# Tuning a minibinder against a Streptomyces AAA family ATPase

The target was an AAA family ATPase from Streptomyces, possibly just one domain of it, with this sequence: MHAESRRGARSLLINGTVGVGKTTAAEAVGGLLAKDGVPHAVLDLDWLRQSWPAPPGDRFNFTMLLRNVRSVAGNYLDAGATRLVLAGVIEHQYERKQLADAVGADLTVCWLRAEPSVLRQRLARRHDDEPEAPR

The starting design was a 67-residue minibinder: RRRRIVGELELEGPDGRLLMAVETEGDRARVYVFDRDDPDAPPELAGSAELKDALALAAEVILRAWQ

The two are predicted to dock like this:
């Protein structure tokens, strides 16, 4: 792995539960990167941990995920990708740290949620204070 | 008109996590950005588009915040 590509590469995890649209969002980000001429790859983490049976004590195949990410992300970075866009479900900070190490590039996380109760209240207050929302 | 929030996005950045909401009203979609650390700060409109383009709008806002 080239030190220069690893130093300059960045990764983005679109983190959300199944059915929230995380893979579609990751693909859309990838499409914009392609339009900008940015070398990149999109990884669906759910497919990189989808094997059976799962080991005892690791029912979601997290160890398998890290092994596959290290190999697959490494291949993309070696091929010249400067951005990696990942879609997945990572629940804990320690898992995030292990994922960042496996990816081998700086990792930024975007949490995607379908039913945002907290932000609903804050947005409702904004609309109550405005005469008309912009179109 | 009925306003619905279809998704919430939290992007972790150097200055803290960026919070975004995608709101739909009729055939329009809007993305609002919130200050994660100041719940009293008003949200800012980051962009608007036709509903069919809501995903592309959200992806554009994510990409701008990530870059």
């Amino acid at each position: 792995m080239h030190a220069e590509s690893r130093r300059g590469a960045r990764s983005l995890l679109i983190n959300g539960t199944v059915g929230v649209g995380k893979t579609t969002a990751a693909e859309a980000v990838g499409g914009l990167l392609a339009k900008d001429g940015v070398p990149h790859a999109v990884l669906d983490l759910d497919w990189l941990r989808q094997s059976w049976p799962a080991p005892p004590g690791d029912r979601f195949n997290f160890t398998m995920l890290l092994r596959n990410v290290r190999s697959v992300a490494g291949n993309y970075l070696d091929a010249g990708a400067t951005r990696l866009v990942l879609a997945g479900v990572i629940e804990h900070q320690y898992e995030r740290k292990q994922l960042a190490d496996a990816v081998g590039a700086d990792l930024t996380v975007c949490w995607l949620r379908a039913e945002p109760s907290v932000l609903r209240q804050r947005l409702a207050r904004r609309h109550d204070d405005e005469p008309e929302a912009p179109r | 008109r009925r306003r619905r929030i279809v998704g919430e996005l939290e992007l972790e950045g150097p200055d803290g996590r960026l919070l975004m909401a995608v709101e739909t009203e009729g055939d329009r979609a809007r993305v609002y950005v919130f200050d994660r650390d100041d719940p009293d700060a008003p949200p800012e409109l980051a962009g608007s588009a036709e509903l069919k383009d809501a995903l592309a709008l959200a992806a554009e806002v994510i990409l701008r915040a990530w870059q």

At the site, the binder's first strand ran alongside a target strand, making backbone hydrogen bonds with the target's V109, W111 and R113. The binder's sheet and loops met a target helix bearing L119, R122, L123 and H127. The binder's own helix lay along the target's T24 to L33 and ended near the target's R10 and R83.

All structures and binding effects described here came from computation, not from experiments. Each mutant carried one substitution in the best design so far and was compared with that design.

## 1. R to N at position 30

Changing R to N at position 30 was predicted to leave binding about the same. The arginine, on the binder's third strand, had only grazed the target's A133 and P134, and asparagine found no steady partner. There seemed to be little to lose, and the starting design stayed.

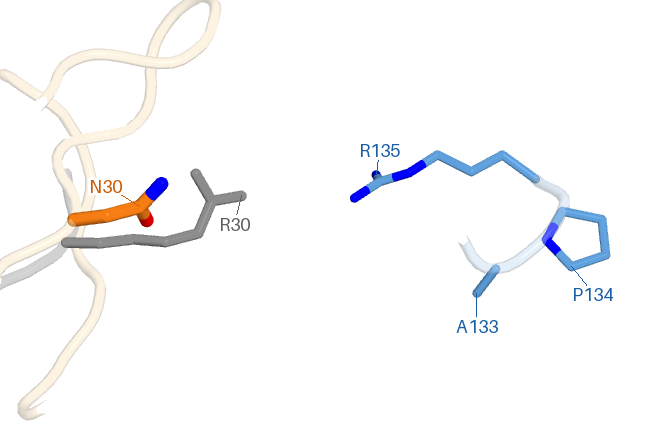
R (gray) to N (orange) at position 30, with target residues A133, P134 and R135 in blue. Each close-up shows one of several predicted models, with close polar atoms joined by dashes; only those that persist from model to model count as bonds in the text.

## 2. L to Y at position 9

L to Y at position 9 was predicted to improve binding greatly. Both side chains reached from the first strand to the target's C110 and L112, so the contacts alone did not explain the gain. A broad, rigid aromatic ring may have covered this nonpolar patch more fully than leucine could. This mutant became the best design so far, and Y9 was carried forward.

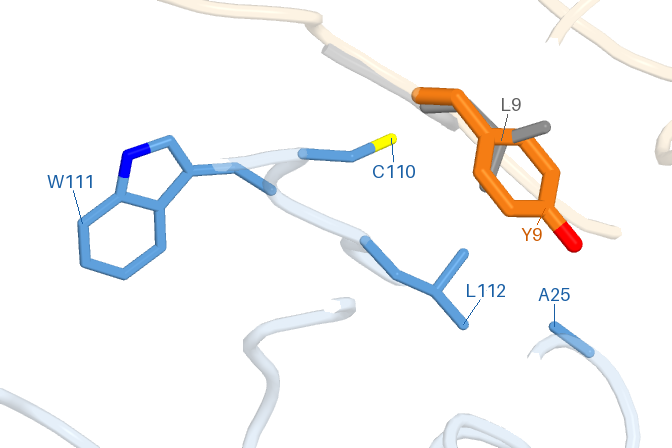
L to Y at position 9, with target residues A25, C110, W111 and L112.

## 3. E to D at position 8

Shortening E to D at position 8 was predicted to impair binding severely. This first-strand residue kept its backbone pairing with the target's R113 and its contact with L119, but lost its hydrogen bond to the target's S117. Aspartate has the same charge on a chain one carbon shorter, which suggests that reach mattered. E8 stayed.

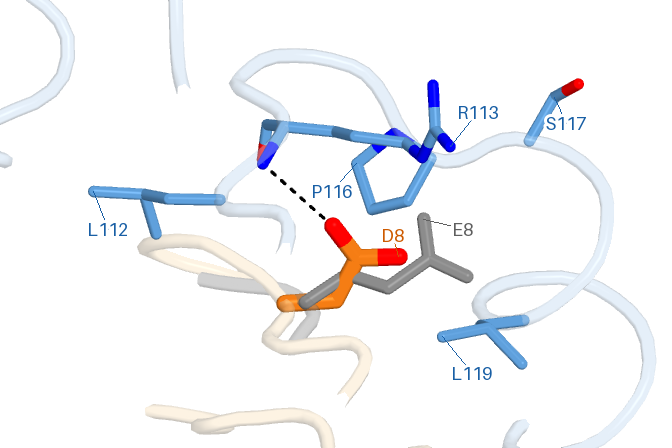
E to D at position 8, with target residues R113, S117 and L119.

## 4. G to Y at position 7

G to Y at position 7 was predicted to impair binding and was dropped. The first-strand glycine had hardly met the target's R113, whereas tyrosine rested against the target's A114. Next door, the binder's E8 gained a salt bridge to target R113 but lost its hydrogen bond to target S117. The bulky ring may have bought its new contact by disturbing a neighbor.

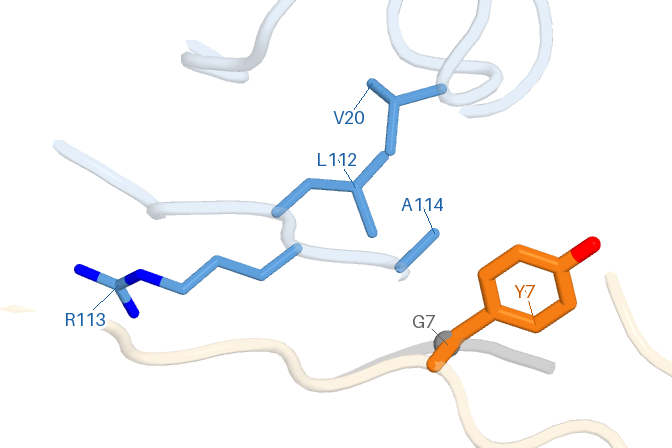
G to Y at position 7, with target residues V20, L112, R113 and A114.

## 5. E to W at position 10

With E to W at position 10, binding was predicted to be greatly impaired. The first strand stayed paired with the target's W111, and the new ring lay against both that residue and the target's R113. However, glutamate's salt bridge to R113 was gone, and the extra packing apparently could not replace a matched pair of charges. E10 was retained.

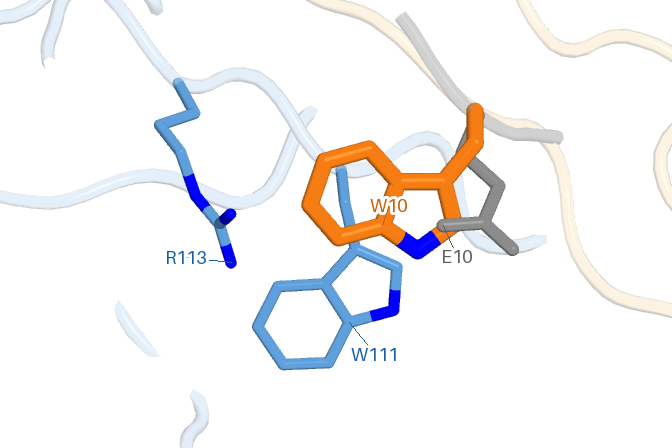
E to W at position 10, with target residues W111 and R113.

## 6. D to A at position 40

D to A at position 40 made little difference to predicted binding and was not adopted. This loop aspartate had formed a salt bridge with the target's R125, while alanine made no lasting contact. A charge pair on a loop can be worth little when water competes for both partners, which may have been the case here.

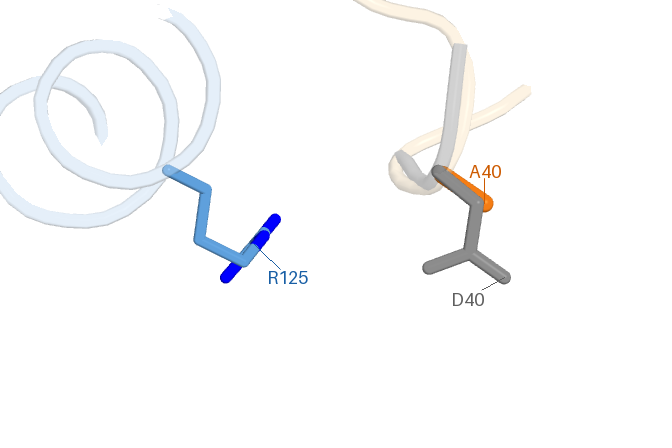
D to A at position 40, with target residue R125.

## 7. L to A at position 11

Trimming L to A at position 11 was predicted to impair binding sharply, so L11 stayed. Leucine had extended from the first strand to cover the target's T108 and C110. Alanine made a backbone hydrogen bond with the target's V109 but gave up that packing. Its methyl group was probably too small to bury the same surface.

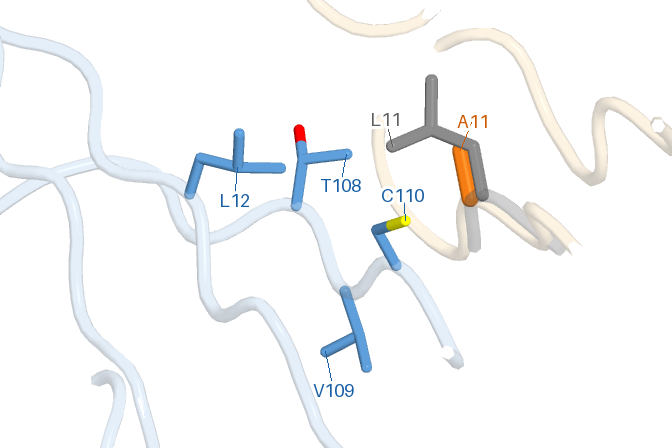
L to A at position 11, with target residues L12, T108, V109 and C110.

## 8. E to R at position 23

The charge reversal E to R at position 23 was predicted to impair binding. From the second strand, glutamate had touched the target's L123 and H127 and hydrogen bonded to the histidine. Arginine only brushed L123, and the binder shifted, with its Y32 losing contact with the target's R126 and H127. A long, positive side chain plausibly suited this arginine-rich helix poorly, and the mutant was set aside.

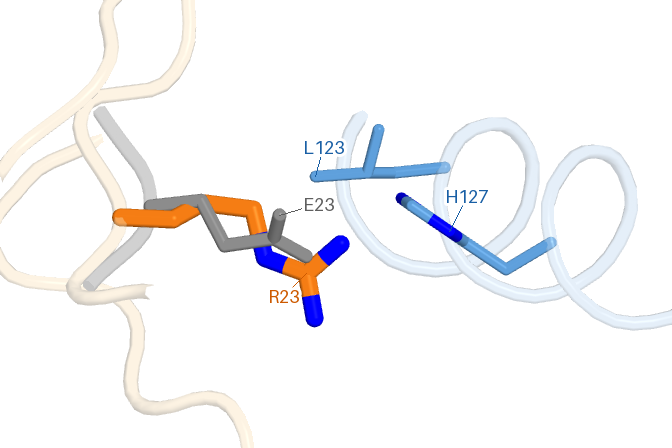
E to R at position 23, with target residues L123 and H127.

## 9. R to S at position 3

Predicted binding held about level after R to S at position 3. The loop arginine had leaned on the target's H127, and serine had no stable contact. Elsewhere, the binder's E10 lost its salt bridge and its E23 let go of H127, while its E8 gained hydrogen bonds to the backbone of target V118 and L119. These changes may have offset each other. R3 was kept.

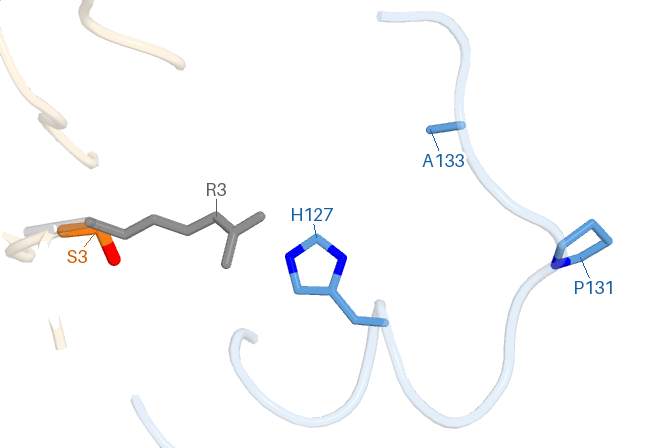
R to S at position 3, with target residues H127, P131 and A133.

## 10. E to P at position 10

E to P at position 10 was predicted to impair binding heavily and was discarded. Both the backbone pairing with the target's W111 and the salt bridge to its R113 disappeared. The binder moved, and its E8 also came unpaired from R113. Proline has no amide hydrogen to donate and fits poorly in strands, so it probably disrupted the edge along which the proteins joined.

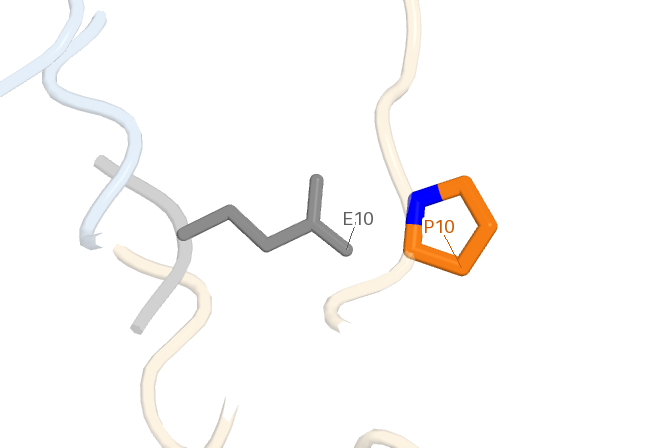
E to P at position 10, with the old binder overlaid on the new pose and no target residue near enough to draw.

## 11. F to L at position 34

Swapping F to L at position 34 was predicted to be roughly neutral for binding. On the third strand, phenylalanine had contacted the target's L119, R122 and L123, and leucine held on to L119 and R122. A smaller hydrophobic side chain seemed adequate, perhaps helped by new contacts from the binder's I5 to the target's P116 and L119. F34 remained.

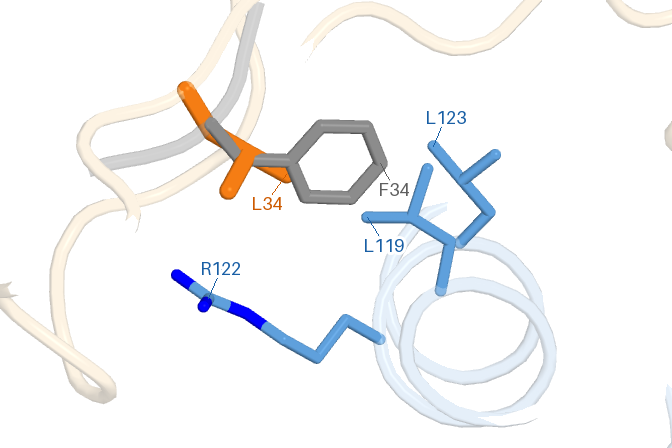
F to L at position 34, with target residues L119, R122 and L123.

## 12. E to R at position 12

A large impairment of binding was predicted for E to R at position 12. Just past the first strand, glutamate had formed a salt bridge with the target's R96 and a backbone hydrogen bond with its V109. Arginine lost both and ended up near another positive charge, the target's R113.

The strand pairing slipped by two residues: binder R12 now paired with target W111, binder E10 with target R113, and binder E8 with target E115. This suggests that the acidic E12, which was kept, helped hold the strands in register.

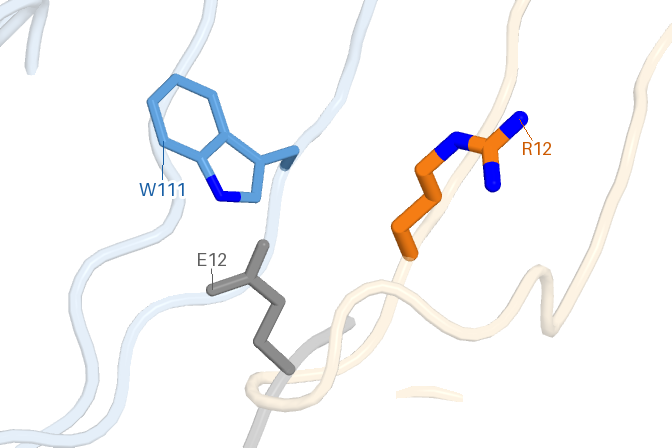
E to R at position 12, with target residue W111 and the old binder overlaid on the new pose.

## 13. Q to I at position 67

Q to I at position 67, the binder's last residue, was predicted to impair binding. Glutamine had hydrogen bonded to the target's R83, while isoleucine merely skimmed the target's R10 and R83. A nonpolar side chain likely had little to offer these arginines, and Q67 stayed.

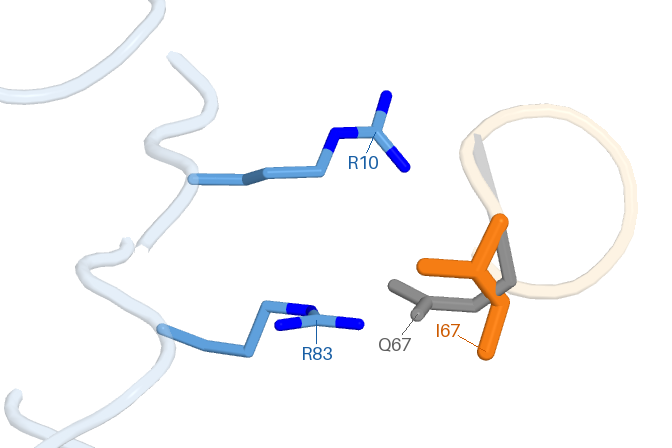
Q to I at position 67, with target residues R10 and R83.

## 14. Y to M at position 9

The mutant with Y to M at position 9 was predicted to have impaired binding. Tyrosine had sat against the target's C110 and L112, but methionine made only glancing contact with them and with target W111. Together with the earlier leucine, this suggested that the patch favored an aromatic ring over an aliphatic chain. Y9 was retained.

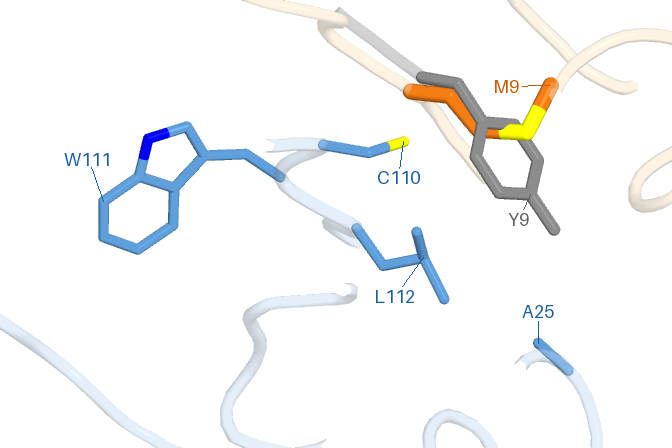
Y to M at position 9, with target residues A25, C110, W111 and L112.

## 15. D to S at position 40

D to S at position 40 left predicted binding essentially unchanged and was not carried forward. Like alanine, serine gave up the loop's salt bridge to the target's R125 and formed nothing steady in its place. With both a polar and a nonpolar replacement tolerated, that bridge appeared dispensable.

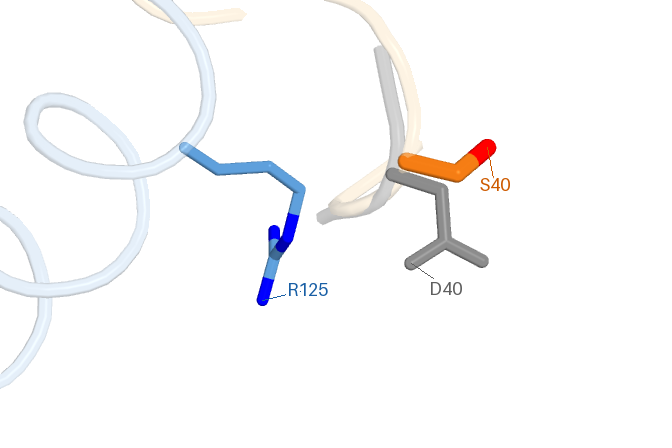
D to S at position 40, with target residue R125.

## 16. W to F at position 66

Going from W to F at position 66 was predicted to impair binding, so W66 stayed. At the end of the binder's helix, phenylalanine kept the backbone hydrogen bond to target R10 and still touched the target's R10, S11, L12, R83 and T108. The binder's Q67, though, lost its hydrogen bond to R83. The smaller ring may have filled the site less well and left the tail less well placed.

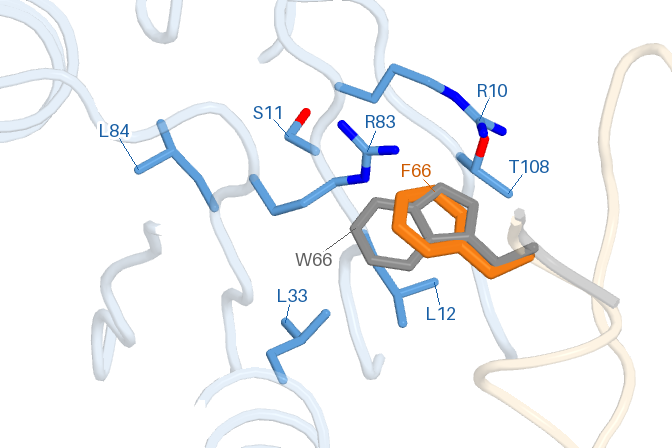
W to F at position 66, with target residues R10, S11, L12, R83 and T108.

## 17. G to A at position 7

G to A at position 7 was predicted to improve binding. Glycine had grazed the target's R113, and alanine did no more than graze L112 and R113. The binder's neighboring E8, however, gained contact with target V118 and hydrogen bonds to the backbone of target V118 and L119.

Alanine restricts the backbone more than glycine does, so it may have steadied the strand without tyrosine's bulk. The E8 contacts were unlikely to be the whole explanation, since they had also appeared in the neutral mutant at position 3. With A7 added to Y9, this became the best design so far.

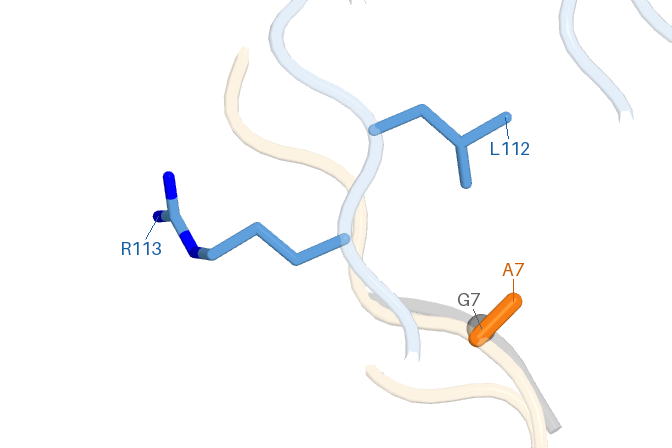
G to A at position 7, with target residues L112 and R113.

## 18. W to L at position 66

Binding was predicted to be impaired by W to L at position 66. Leucine preserved the backbone hydrogen bond to target R10 and contact with target L12 and T108. It lost tryptophan's packing against the target's R10, S11 and R83, along with the hydrogen bond to T108. As with phenylalanine, a smaller side chain seemed to serve this broad site less well, and W66 was kept.

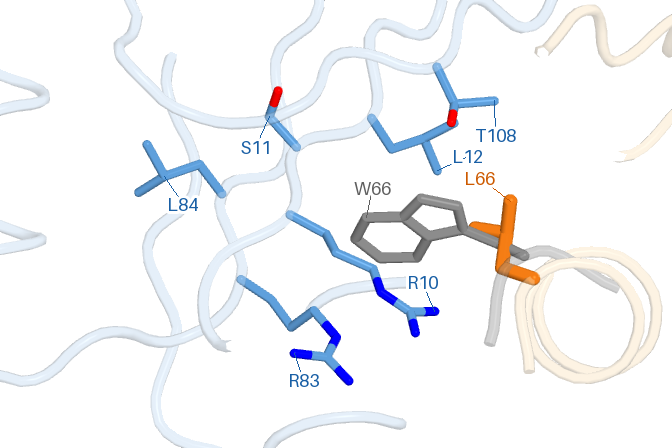
W to L at position 66, with target residues R10, S11, L12, R83 and T108.

## 19. D to K at position 35

D to K at position 35 was predicted to have little effect on binding and was not adopted. The loop aspartate had hydrogen bonded to the target's R122 through its backbone, and lysine scarcely reached that residue. Because the original contact was not a salt bridge, the side chain's charge may have mattered little.

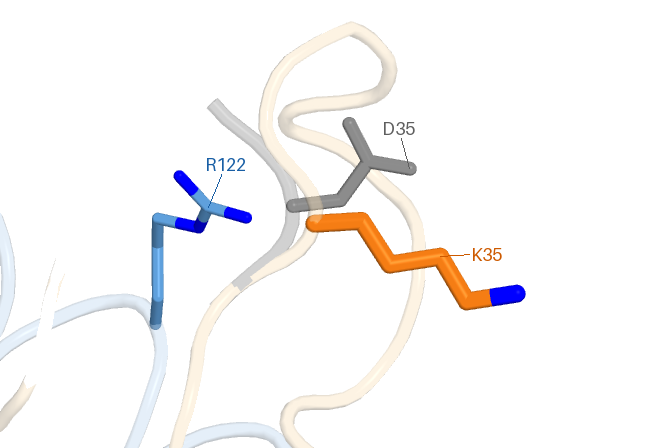
D to K at position 35, with target residue R122.

## The final design

The best design overall combined L to Y at position 9 with G to A at position 7: RRRRIVAEYELEGPDGRLLMAVETEGDRARVYVFDRDDPDAPPELAGSAELKDALALAAEVILRAWQ

Together, these substitutions were predicted to improve binding greatly over the start, and the interface was modelled with confidence.

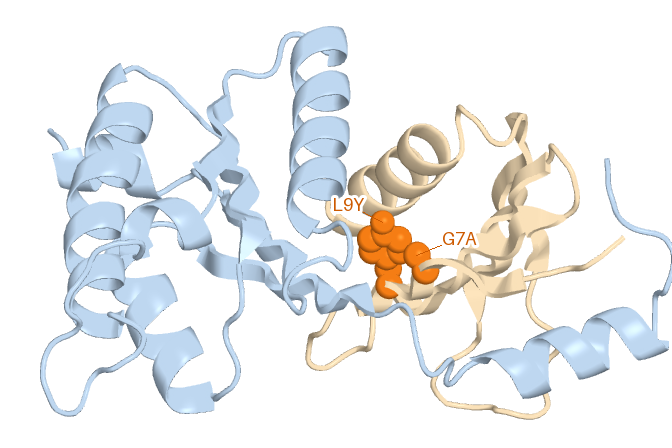
The whole final complex, with the target in pale blue, the binder in pale orange and the binder's substituted A7 and Y9 side chains as orange spheres.

## What this target wants from a binder

The predictions favored a binder whose first strand paired cleanly with the target's V109 to R113, with binder positions 8 to 12 carrying much of the interface. Glutamate was preferred at 8, 10 and 12, where it reached the target's S117, R113 and R96 respectively. Between them, an aromatic tyrosine at 9 and a hydrophobic leucine at 11 covered the surface around the target's C110. At binder position 7, a small alanine did better than either glycine or tyrosine.

Away from that strand, the predictions favored tryptophan's large ring at binder position 66, a hydrogen-bonding glutamine at 67 for the target's R83, and glutamate at 23 for the target's H127. Binder positions 3, 30, 34, 35 and 40 tolerated the substitutions tried, though none brought a gain.

The changes to avoid, by these predictions, were proline in the paired strand, shortening or replacing its glutamates, and arginine at 12 or 23. Bulk at 7, smaller side chains at 9, 11 or 66, and a nonpolar residue at 67 were also disfavored.